Side-chain swaps in a minibinder against immunoglobulin superfamily member 10

The binder covered a stretch of beta strands and neighboring loops on an Ig-like C2-type domain of human immunoglobulin superfamily member 10. On this surface, greasy side chains lay among polar and charged ones. The structures and binding outcomes below are a computer model's best guesses, and none was measured.

Target sequence: PRITNRPPRSIVTRTGAAFQLHCVALGVPKPEITWEMPDHSLLSTASKERTHGSEQLHLQGTLVIQNPQTSDSGIYKCTAKNPLGSDYAATYIQVI

Starting binder, 68 residues: SMEARIYRNVDRKVRGEMRAEIREIVERDLRKGGIPASEARVRRHTEILIRELIQALYMIALLQLAMQ

Predicted structure:
């Protein structure tokens, strides 16, 4: 699979300013998108539970953070995976 | 409507600018899966992926609009 819509390499944002991280992938068969947050929790497009605190994962692969706090700073990793392989992208977020 | 205009813009962009790239993804994945990449099979999967990408980009645009 291949990530065609990648998040930026790094972002600086302010507390309380909602932001989005996009990770759209194409492949045959259709890839599953998984986001790993800085606290190592996972959200996946394949699961029913796609929320973690103020983070929400939409089915197209976009991670939305509604109310970021400084503790949400860190590396966010997106992995696109199907039976034939994987692709990944990482973003560093600094919340100030 | 604004939503319909957004969809048409995304549809036009994907179909006009990304078809060759999407076809390449299909051909590569079929080869990796050991499936002969017949013209009919490549065309079918290419259209499926085009529609999936259009839907994904449309939803992204709606999310961006909602967060304004």
């Amino acid at each position: 699979p291949r990530i065609t819509n990648r998040p930026p390499r790094s972002i600086v944002t302010r507390t309380g300013a909602a932001f989005q991280l996009h990770c759209v992938a194409l492949g045959v068969p259709k890839p599953e998108i998984t986001w790993e947050m800085p606290d190592h929790s996972l959200l996946s497009t394949a699961s029913k539970e796609r929320t973690h605190g103020s983070e929400q994962l939409h089915l197209q692969g976009t991670l939305v953070i509604q109310n970021p706090q400084t503790s949400d700073s860190g590396i966010y990793k997106c992995t696109a995976k199907n039976p034939l392989g994987s692709d990944y992208a990482a973003t560093y977020i600094q919340v100030i | 409507s604004m939503e319909a205009r957004i969809y048409r813009n995304v549809d036009r962009k994907v179909r006009g600018e990304m078809r060759a790239e999407i076809r390449e993804i299909v051909e590569r994945d079929l080869r990796k899966g050991g499936i002969p990449a017949s013209e009919a099979r490549v065309r079918r999967h290419t259209e499926i992926l085009i529609r999936e990408l259009i839907q994904a980009l449309y939803m992204i645009a709606l999310l961006q609009l909602a967060m304004q």

The binder laid two helices against the target, the first near target R2, L26 and V28, the second running from target V28 toward Q20. Each round made swaps in the working design, meaning the best one so far. Residues belong to the binder unless marked as the target's.

Round 1. The swaps were L30->D, L63->P and Q64->R. In the first helix, L30 grazed target V28. In the second, L63 lay against target H58 and T62 with a backbone hydrogen bond to target Q20, and Q64 hydrogen-bonded to target H22. Predicted engagement was greatly reduced. None of the replacements held a steady contact, and D29 lost target V28. Proline may have distorted the helix, though it was not tested alone.

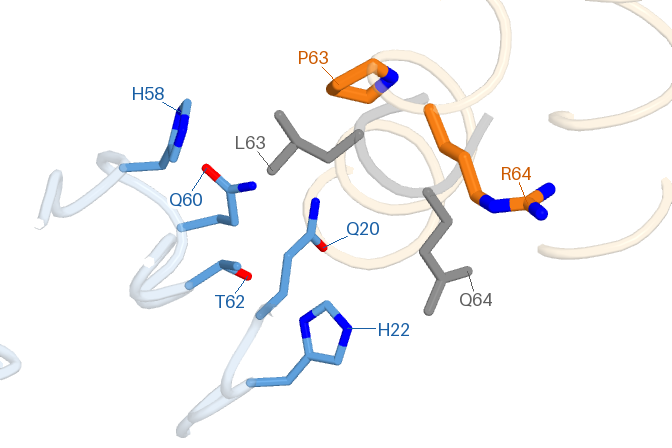
L63->P and Q64->R near target Q20, H22 and H58, with old side chains gray, new ones orange and target residues blue. Dashes in these pictures mark polar contacts in a single prediction; the description keeps to bonds found in a majority of the models.

Round 2. E21->Y replaced the first helix's salt bridge to target R2, and L63->E put a charge beside target H58 and T62. Per the model, the pair probably lowered affinity. Y21 hydrogen-bonded to target R2 and touched target T4, while E63 touched only target Q20. Losing the charge pair, the leucine's packing or both could explain the drop.

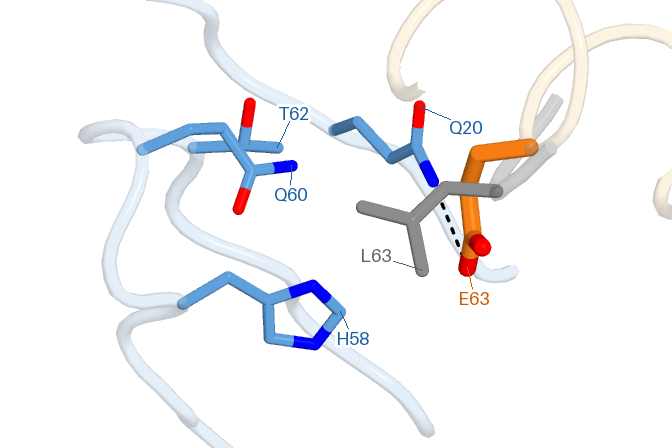
L63->E near target Q20, H58 and T62.

Round 3. L57->A and M59->Q changed second-helix residues that only brushed target N5 and Q60, respectively. The variant was expected to bind better than the working design, and both swaps were kept. A57 had no lasting contact and Q59 still only brushed its neighbor, but K32 now met target L84 and A56 met target Q60. The swapped residues' own contacts did not explain the gain.

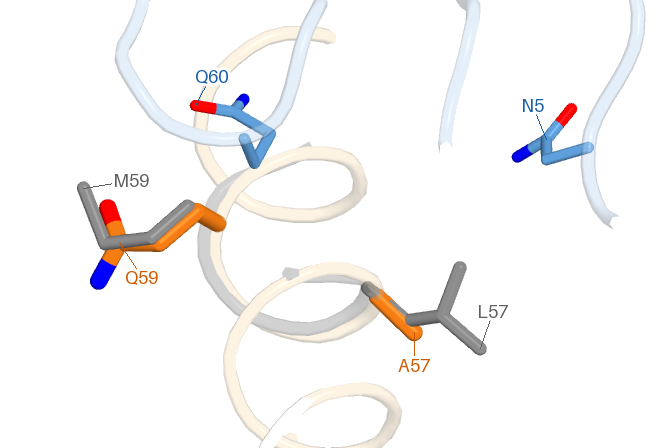
M59->Q and L57->A near target N5 and Q60.

Round 4. E21->L, I25->E and M67->Q came together. E21 paired with target R2, I25 rested on target R2 and L26, and M67, in the tail loop, covered target A18, F19 and Q20. The computed verdict on binding was strongly unfavorable. The model could no longer place the binder reliably, perhaps because a salt bridge and greasy contacts at both ends were removed at once.

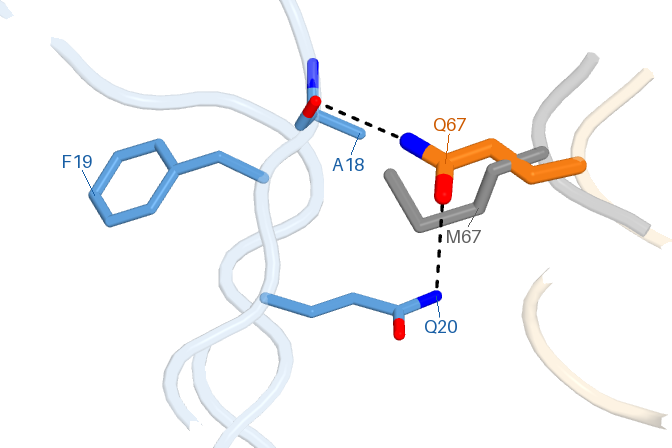
M67->Q near target A18, F19 and Q20.

Round 5. R51->E reversed the charge of a second-helix residue with no stable target contact. Predicted engagement was comparable to the working design's, and the swap was set aside. E51 also stayed clear of the target, which probably explains the indifference, although K32 lost target L84.

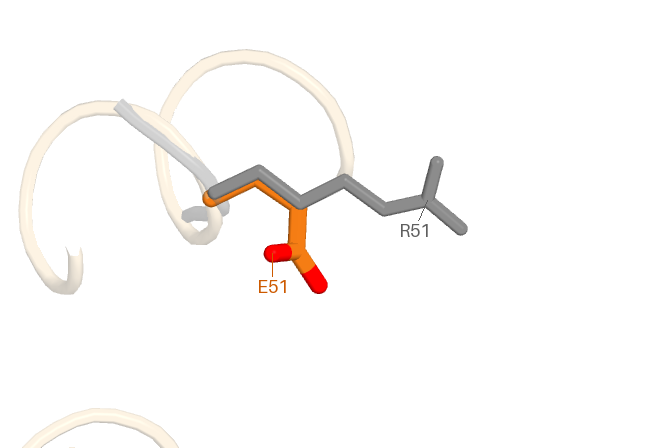
R51->E, with no target residue close enough to draw.

Round 6. R51->E was combined with A57->L and Q64->E. Of the old residues, only Q64 had a steady partner, target H22. The model suggested that the trio boosted affinity, and all three were carried forward. The restored L57 leaned on target N5, while E64 kept the hydrogen bond to target H22 and added packing against it. Since R51->E alone had been neutral, one or both of these contacts likely helped.

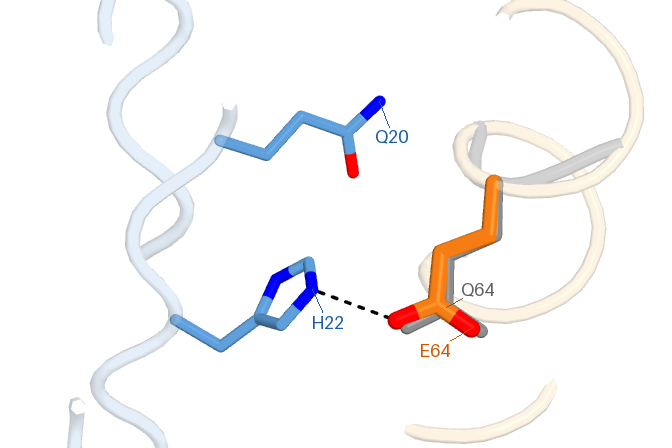
Q64->E near target Q20 and H22.

Round 7. The swaps were I22->W, I60->Q and M67->Q. I22 in the first helix touched target L26, I60 in the second touched target H22 and Q60, and M67 covered the patch around target F19. Binding was expected to fall far short of the working design's. No dependable binding position emerged. Added bulk at one site or lost hydrophobic surface at the others may have been responsible.

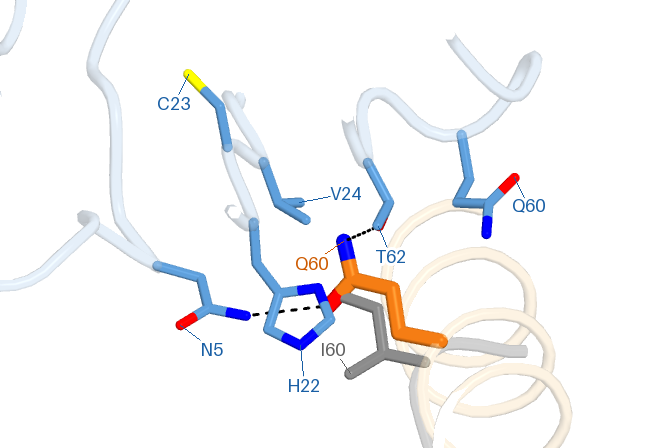
I60->Q near target H22, V24 and Q60.

Round 8. I60->Y alone enlarged the residue resting on target H22 and Q60. The predicted effect on binding was unfavorable. Y60 touched target Q20, H22 and T62 and made a backbone hydrogen bond to target Q20. However, L63 lost its own bond to that residue, and E64 switched its bond from target H22 to target Q20. The ring seemed to gain contacts at its neighbors' expense.

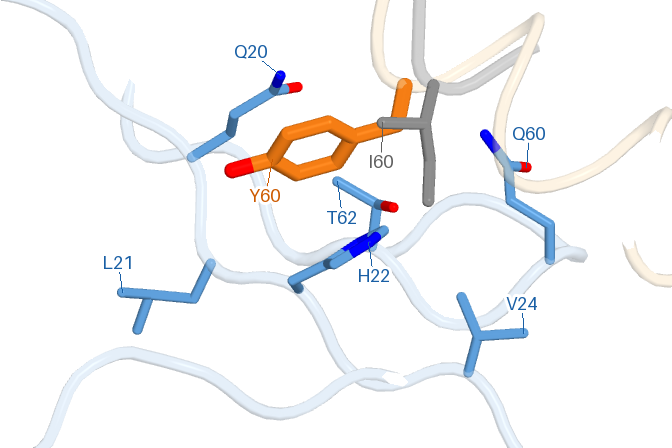
I60->Y near target Q20, H22 and T62.

Round 9. I22->E and L53->M changed residues that met target L26 from opposite helices. Modelled engagement dropped sharply. Both replacements still reached that leucine, but L49, A56 and E64 lost packing on target G27, Q60 and H22, respectively. A charged glutamate against a greasy side chain was a plausible cause, though the methionine could have contributed.

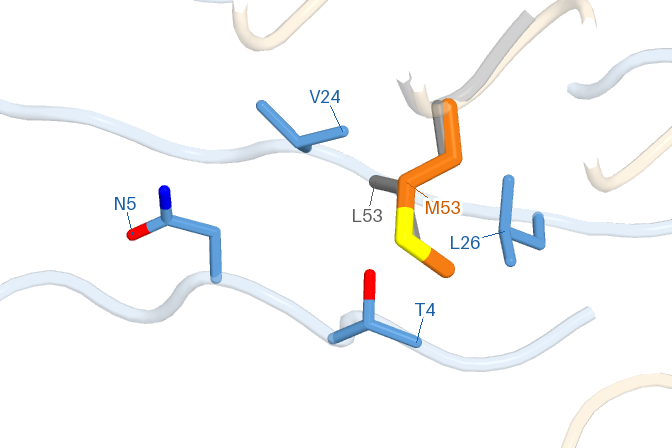
L53->M near target T4, V24 and L26.

Round 10. L53->Q put an amide where leucine had touched target L26. Per the model, this probably raised affinity, and it joined the working design. Q53 kept that contact and hydrogen-bonded to target T4, while D29 gained a hydrogen bond to target N82. Glutamine likely suited this border between greasy and polar surface, offering a carbon stem to one side and a polar tip to the other.

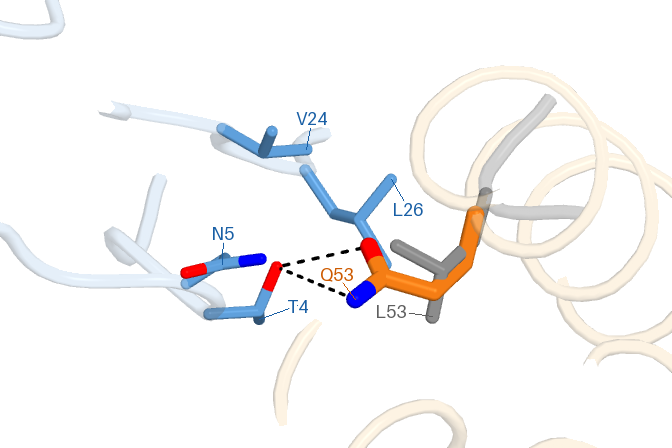
L53->Q near target T4, V24 and L26.

Round 11. A56->L, L57->H and Q59->S altered the second helix, where A56 sat on target V24, L57 met target N5 and Q59 grazed target Q60. The variant was expected to bind much less well than the working design. L56 and S59 both touched target Q60, H57 only skimmed the surface, and H45 and L49 lost target V28 and L26, respectively. Leucine may have been too large for alanine's spot, shifting the helix.

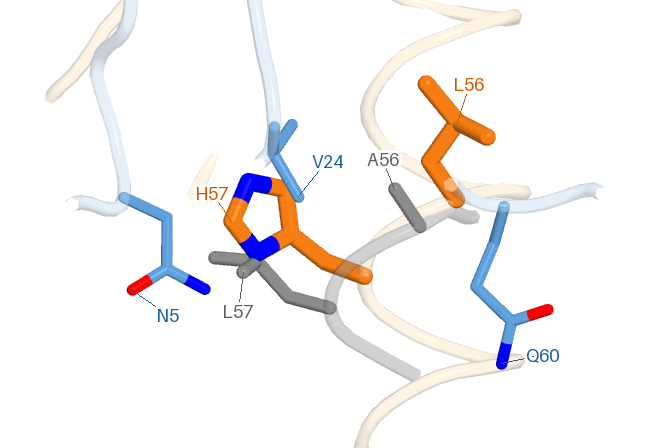
A56->L and L57->H near target N5, V24 and Q60.

Round 12. E24->D shortened a first-helix partner of target R2, L63->Y changed the residue on target H58 and T62, and M67->F changed the one on target A18, F19, Q20 and V64. The model's call on binding was unfavorable. D24 kept the salt bridge and F67 lost target V64. Y63 reached that valine but gave up target T62 and the backbone bond to target Q20, possibly a poor trade.

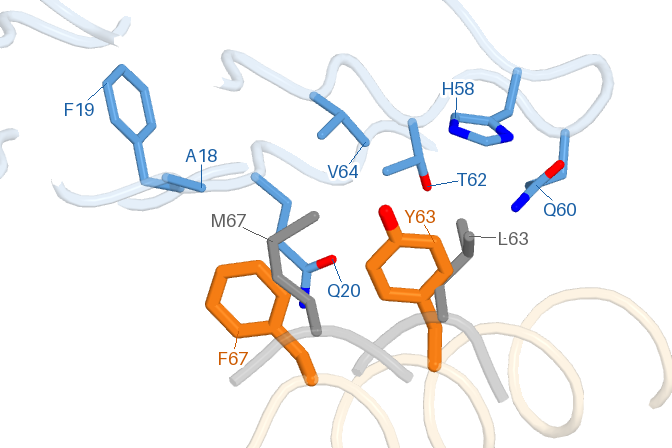
M67->F and L63->Y near target F19, Q20, H58 and V64.

Round 13. E64->S trimmed the residue bonded to target H22. Computed engagement stayed about level, so E64 remained. S64 hydrogen-bonded to target Q20 instead, and L63 exchanged its backbone bond there for packing. One polar partner apparently could stand in for another.

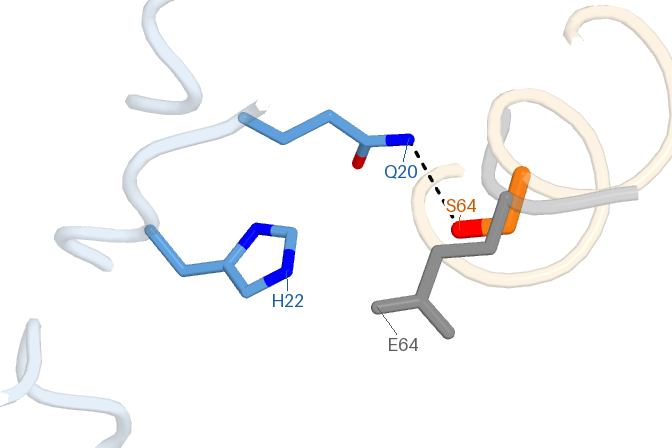
E64->S near target Q20 and H22.

Round 14. E52->A removed a second-helix charge that grazed target L26 and K30, alongside M67->F on the patch around target F19. Per the model, affinity probably did not change, and neither swap was kept. A52 still grazed target L26, and F67 covered target A18, Q20 and V64. The tail seemed to accept another large hydrophobic residue, hinting that the other swaps drove round 12.

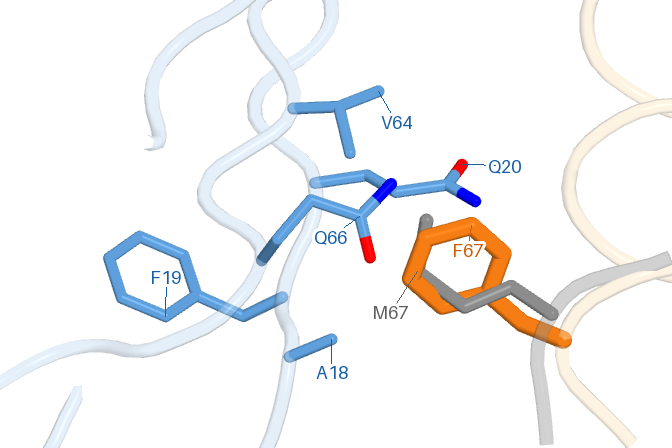
M67->F near target A18, F19, Q20 and V64.

Round 15. I25->T shrank the residue on target R2 and L26, while L49->F enlarged a second-helix residue on target L26 and G27. Expected binding fell far below the working design's. The model found no trustworthy placement for the binder. The fit around target L26 may have been sensitive to shape, but neither swap could be singled out.

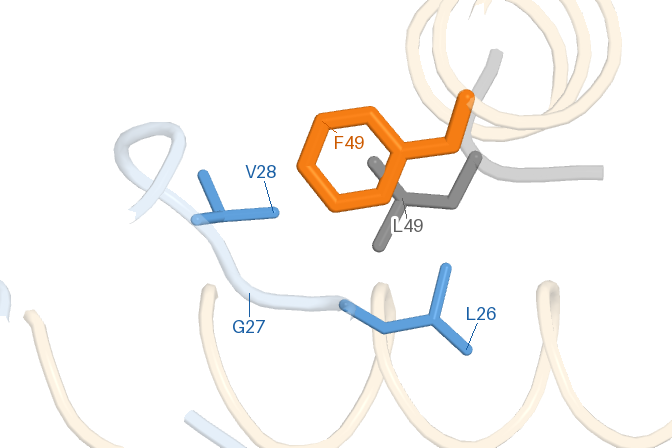
L49->F near target L26, G27 and V28.

Round 16. L49->Q alone made the residue on target L26 and G27 polar. The binding prediction was strongly unfavorable. Q49 touched target L26 and V28 and hydrogen-bonded to the backbone of target G27, but H45 lost target V28 and D29 lost target N82. The new bond probably could not repay the cost of taking an amide out of water and giving up leucine's fit.

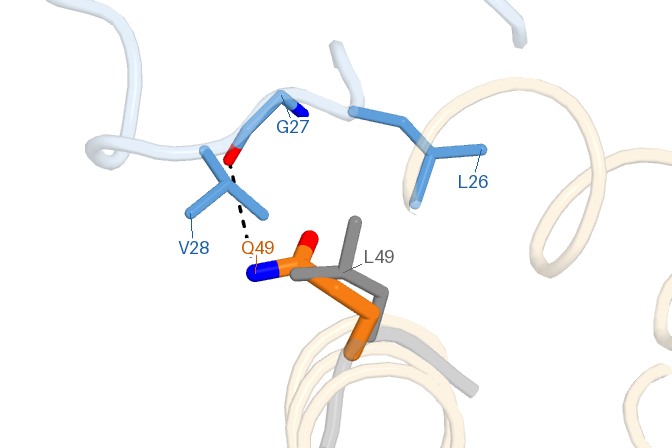
L49->Q near target L26, G27 and V28.

Round 17. The swaps were I22->M, Q53->Y and L57->S. I22 and Q53 shared target L26, Q53 bonded to target T4, and L57 touched target N5. Predicted engagement was much reduced. M22 and Y53 still met target L26, but Y53 bonded to target N5 instead, S57 had no steady partner, and E24 and I25 lost target R2. The bulky ring may have nudged the first helix away.

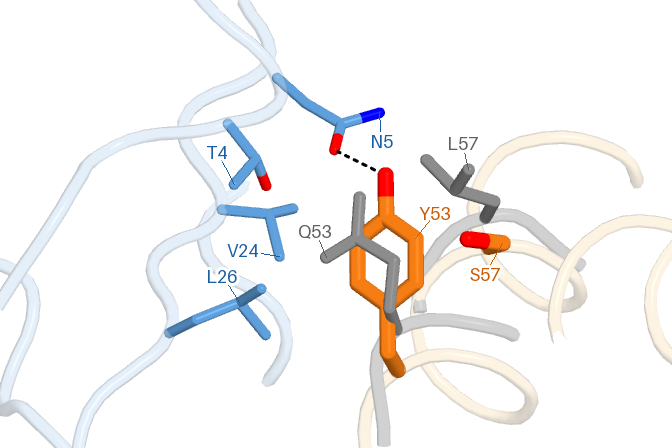
Q53->Y and L57->S near target T4, N5 and L26.

Round 18. Q59->T shortened a residue in light contact with target Q60. The model indicated that affinity was probably unaltered, and Q59 stayed. T59 settled against target Q60, while I60 lost that contact and M67 lost target V64, so gains and losses may have cancelled.

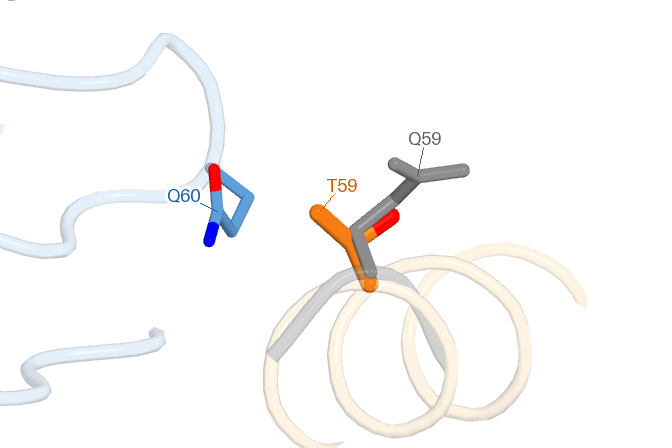
Q59->T near target Q60.

Round 19. E21->L, H45->M and L63->Y changed the partner of target R2, a second-helix residue on target V28, and the leucine on target H58 and T62. The variant was expected to fall far short of the working design in binding. L21 and M45 kept their neighbors and Y63 hydrogen-bonded to target H58, but positions 21 and 24 both lost their salt bridges to target R2. That loss likely mattered, perhaps along with leaving target T62.

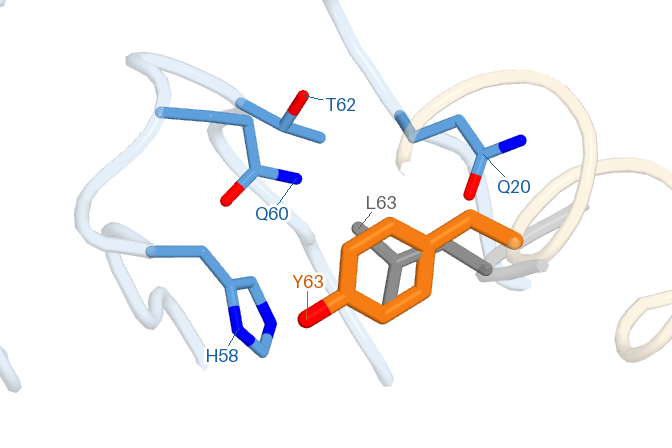
L63->Y near target Q20, H58 and T62.

The best design was the one from round 10, predicted to bind far better than the start. It carried R51->E, L53->Q, M59->Q and Q64->E, with position 57 back at leucine.

Final sequence: SMEARIYRNVDRKVRGEMRAEIREIVERDLRKGGIPASEARVRRHTEILIEEQIQALYQIALLELAMQ

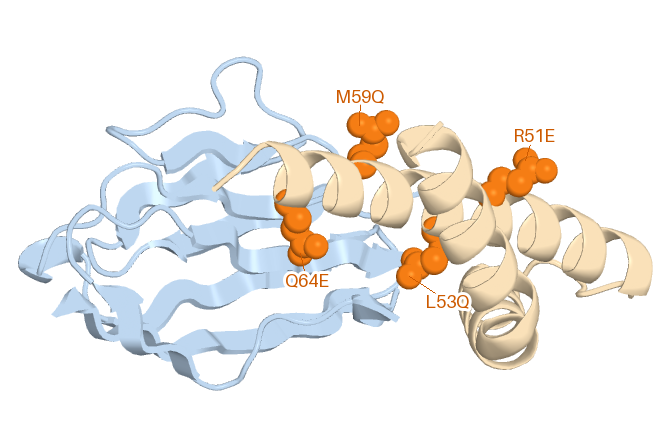
The final complex, with the target pale blue, the binder pale orange and side chains that differ from the start as orange spheres.

The predictions favored a hydrophobic cluster of I22, I25 and L49 around target L26, edged by a glutamine at 53 that reached target T4. That glutamine was the only swap to help on its own, whereas the same change at 49 was very costly. Nearby, the favored design kept acidic residues at 21 and 24 facing target R2, and D29 bonded to target N82 and the backbone of target V28.

Farther along, the model preferred isoleucine over tyrosine at 60 and accepted glutamate or serine as the hydrogen-bonding residue at 64. It also seemed to favor a small residue at 56, leucine at 63 and a large hydrophobic residue at 67, though that evidence came from combined swaps. Positions 51, 52 and 59 looked tolerant. The predictions argued against proline in the helix, charges in the hydrophobic cluster, aromatic rings in place of well-fitted leucines and isoleucines, and new hydrogen bonds that cost the neighboring residues their contacts.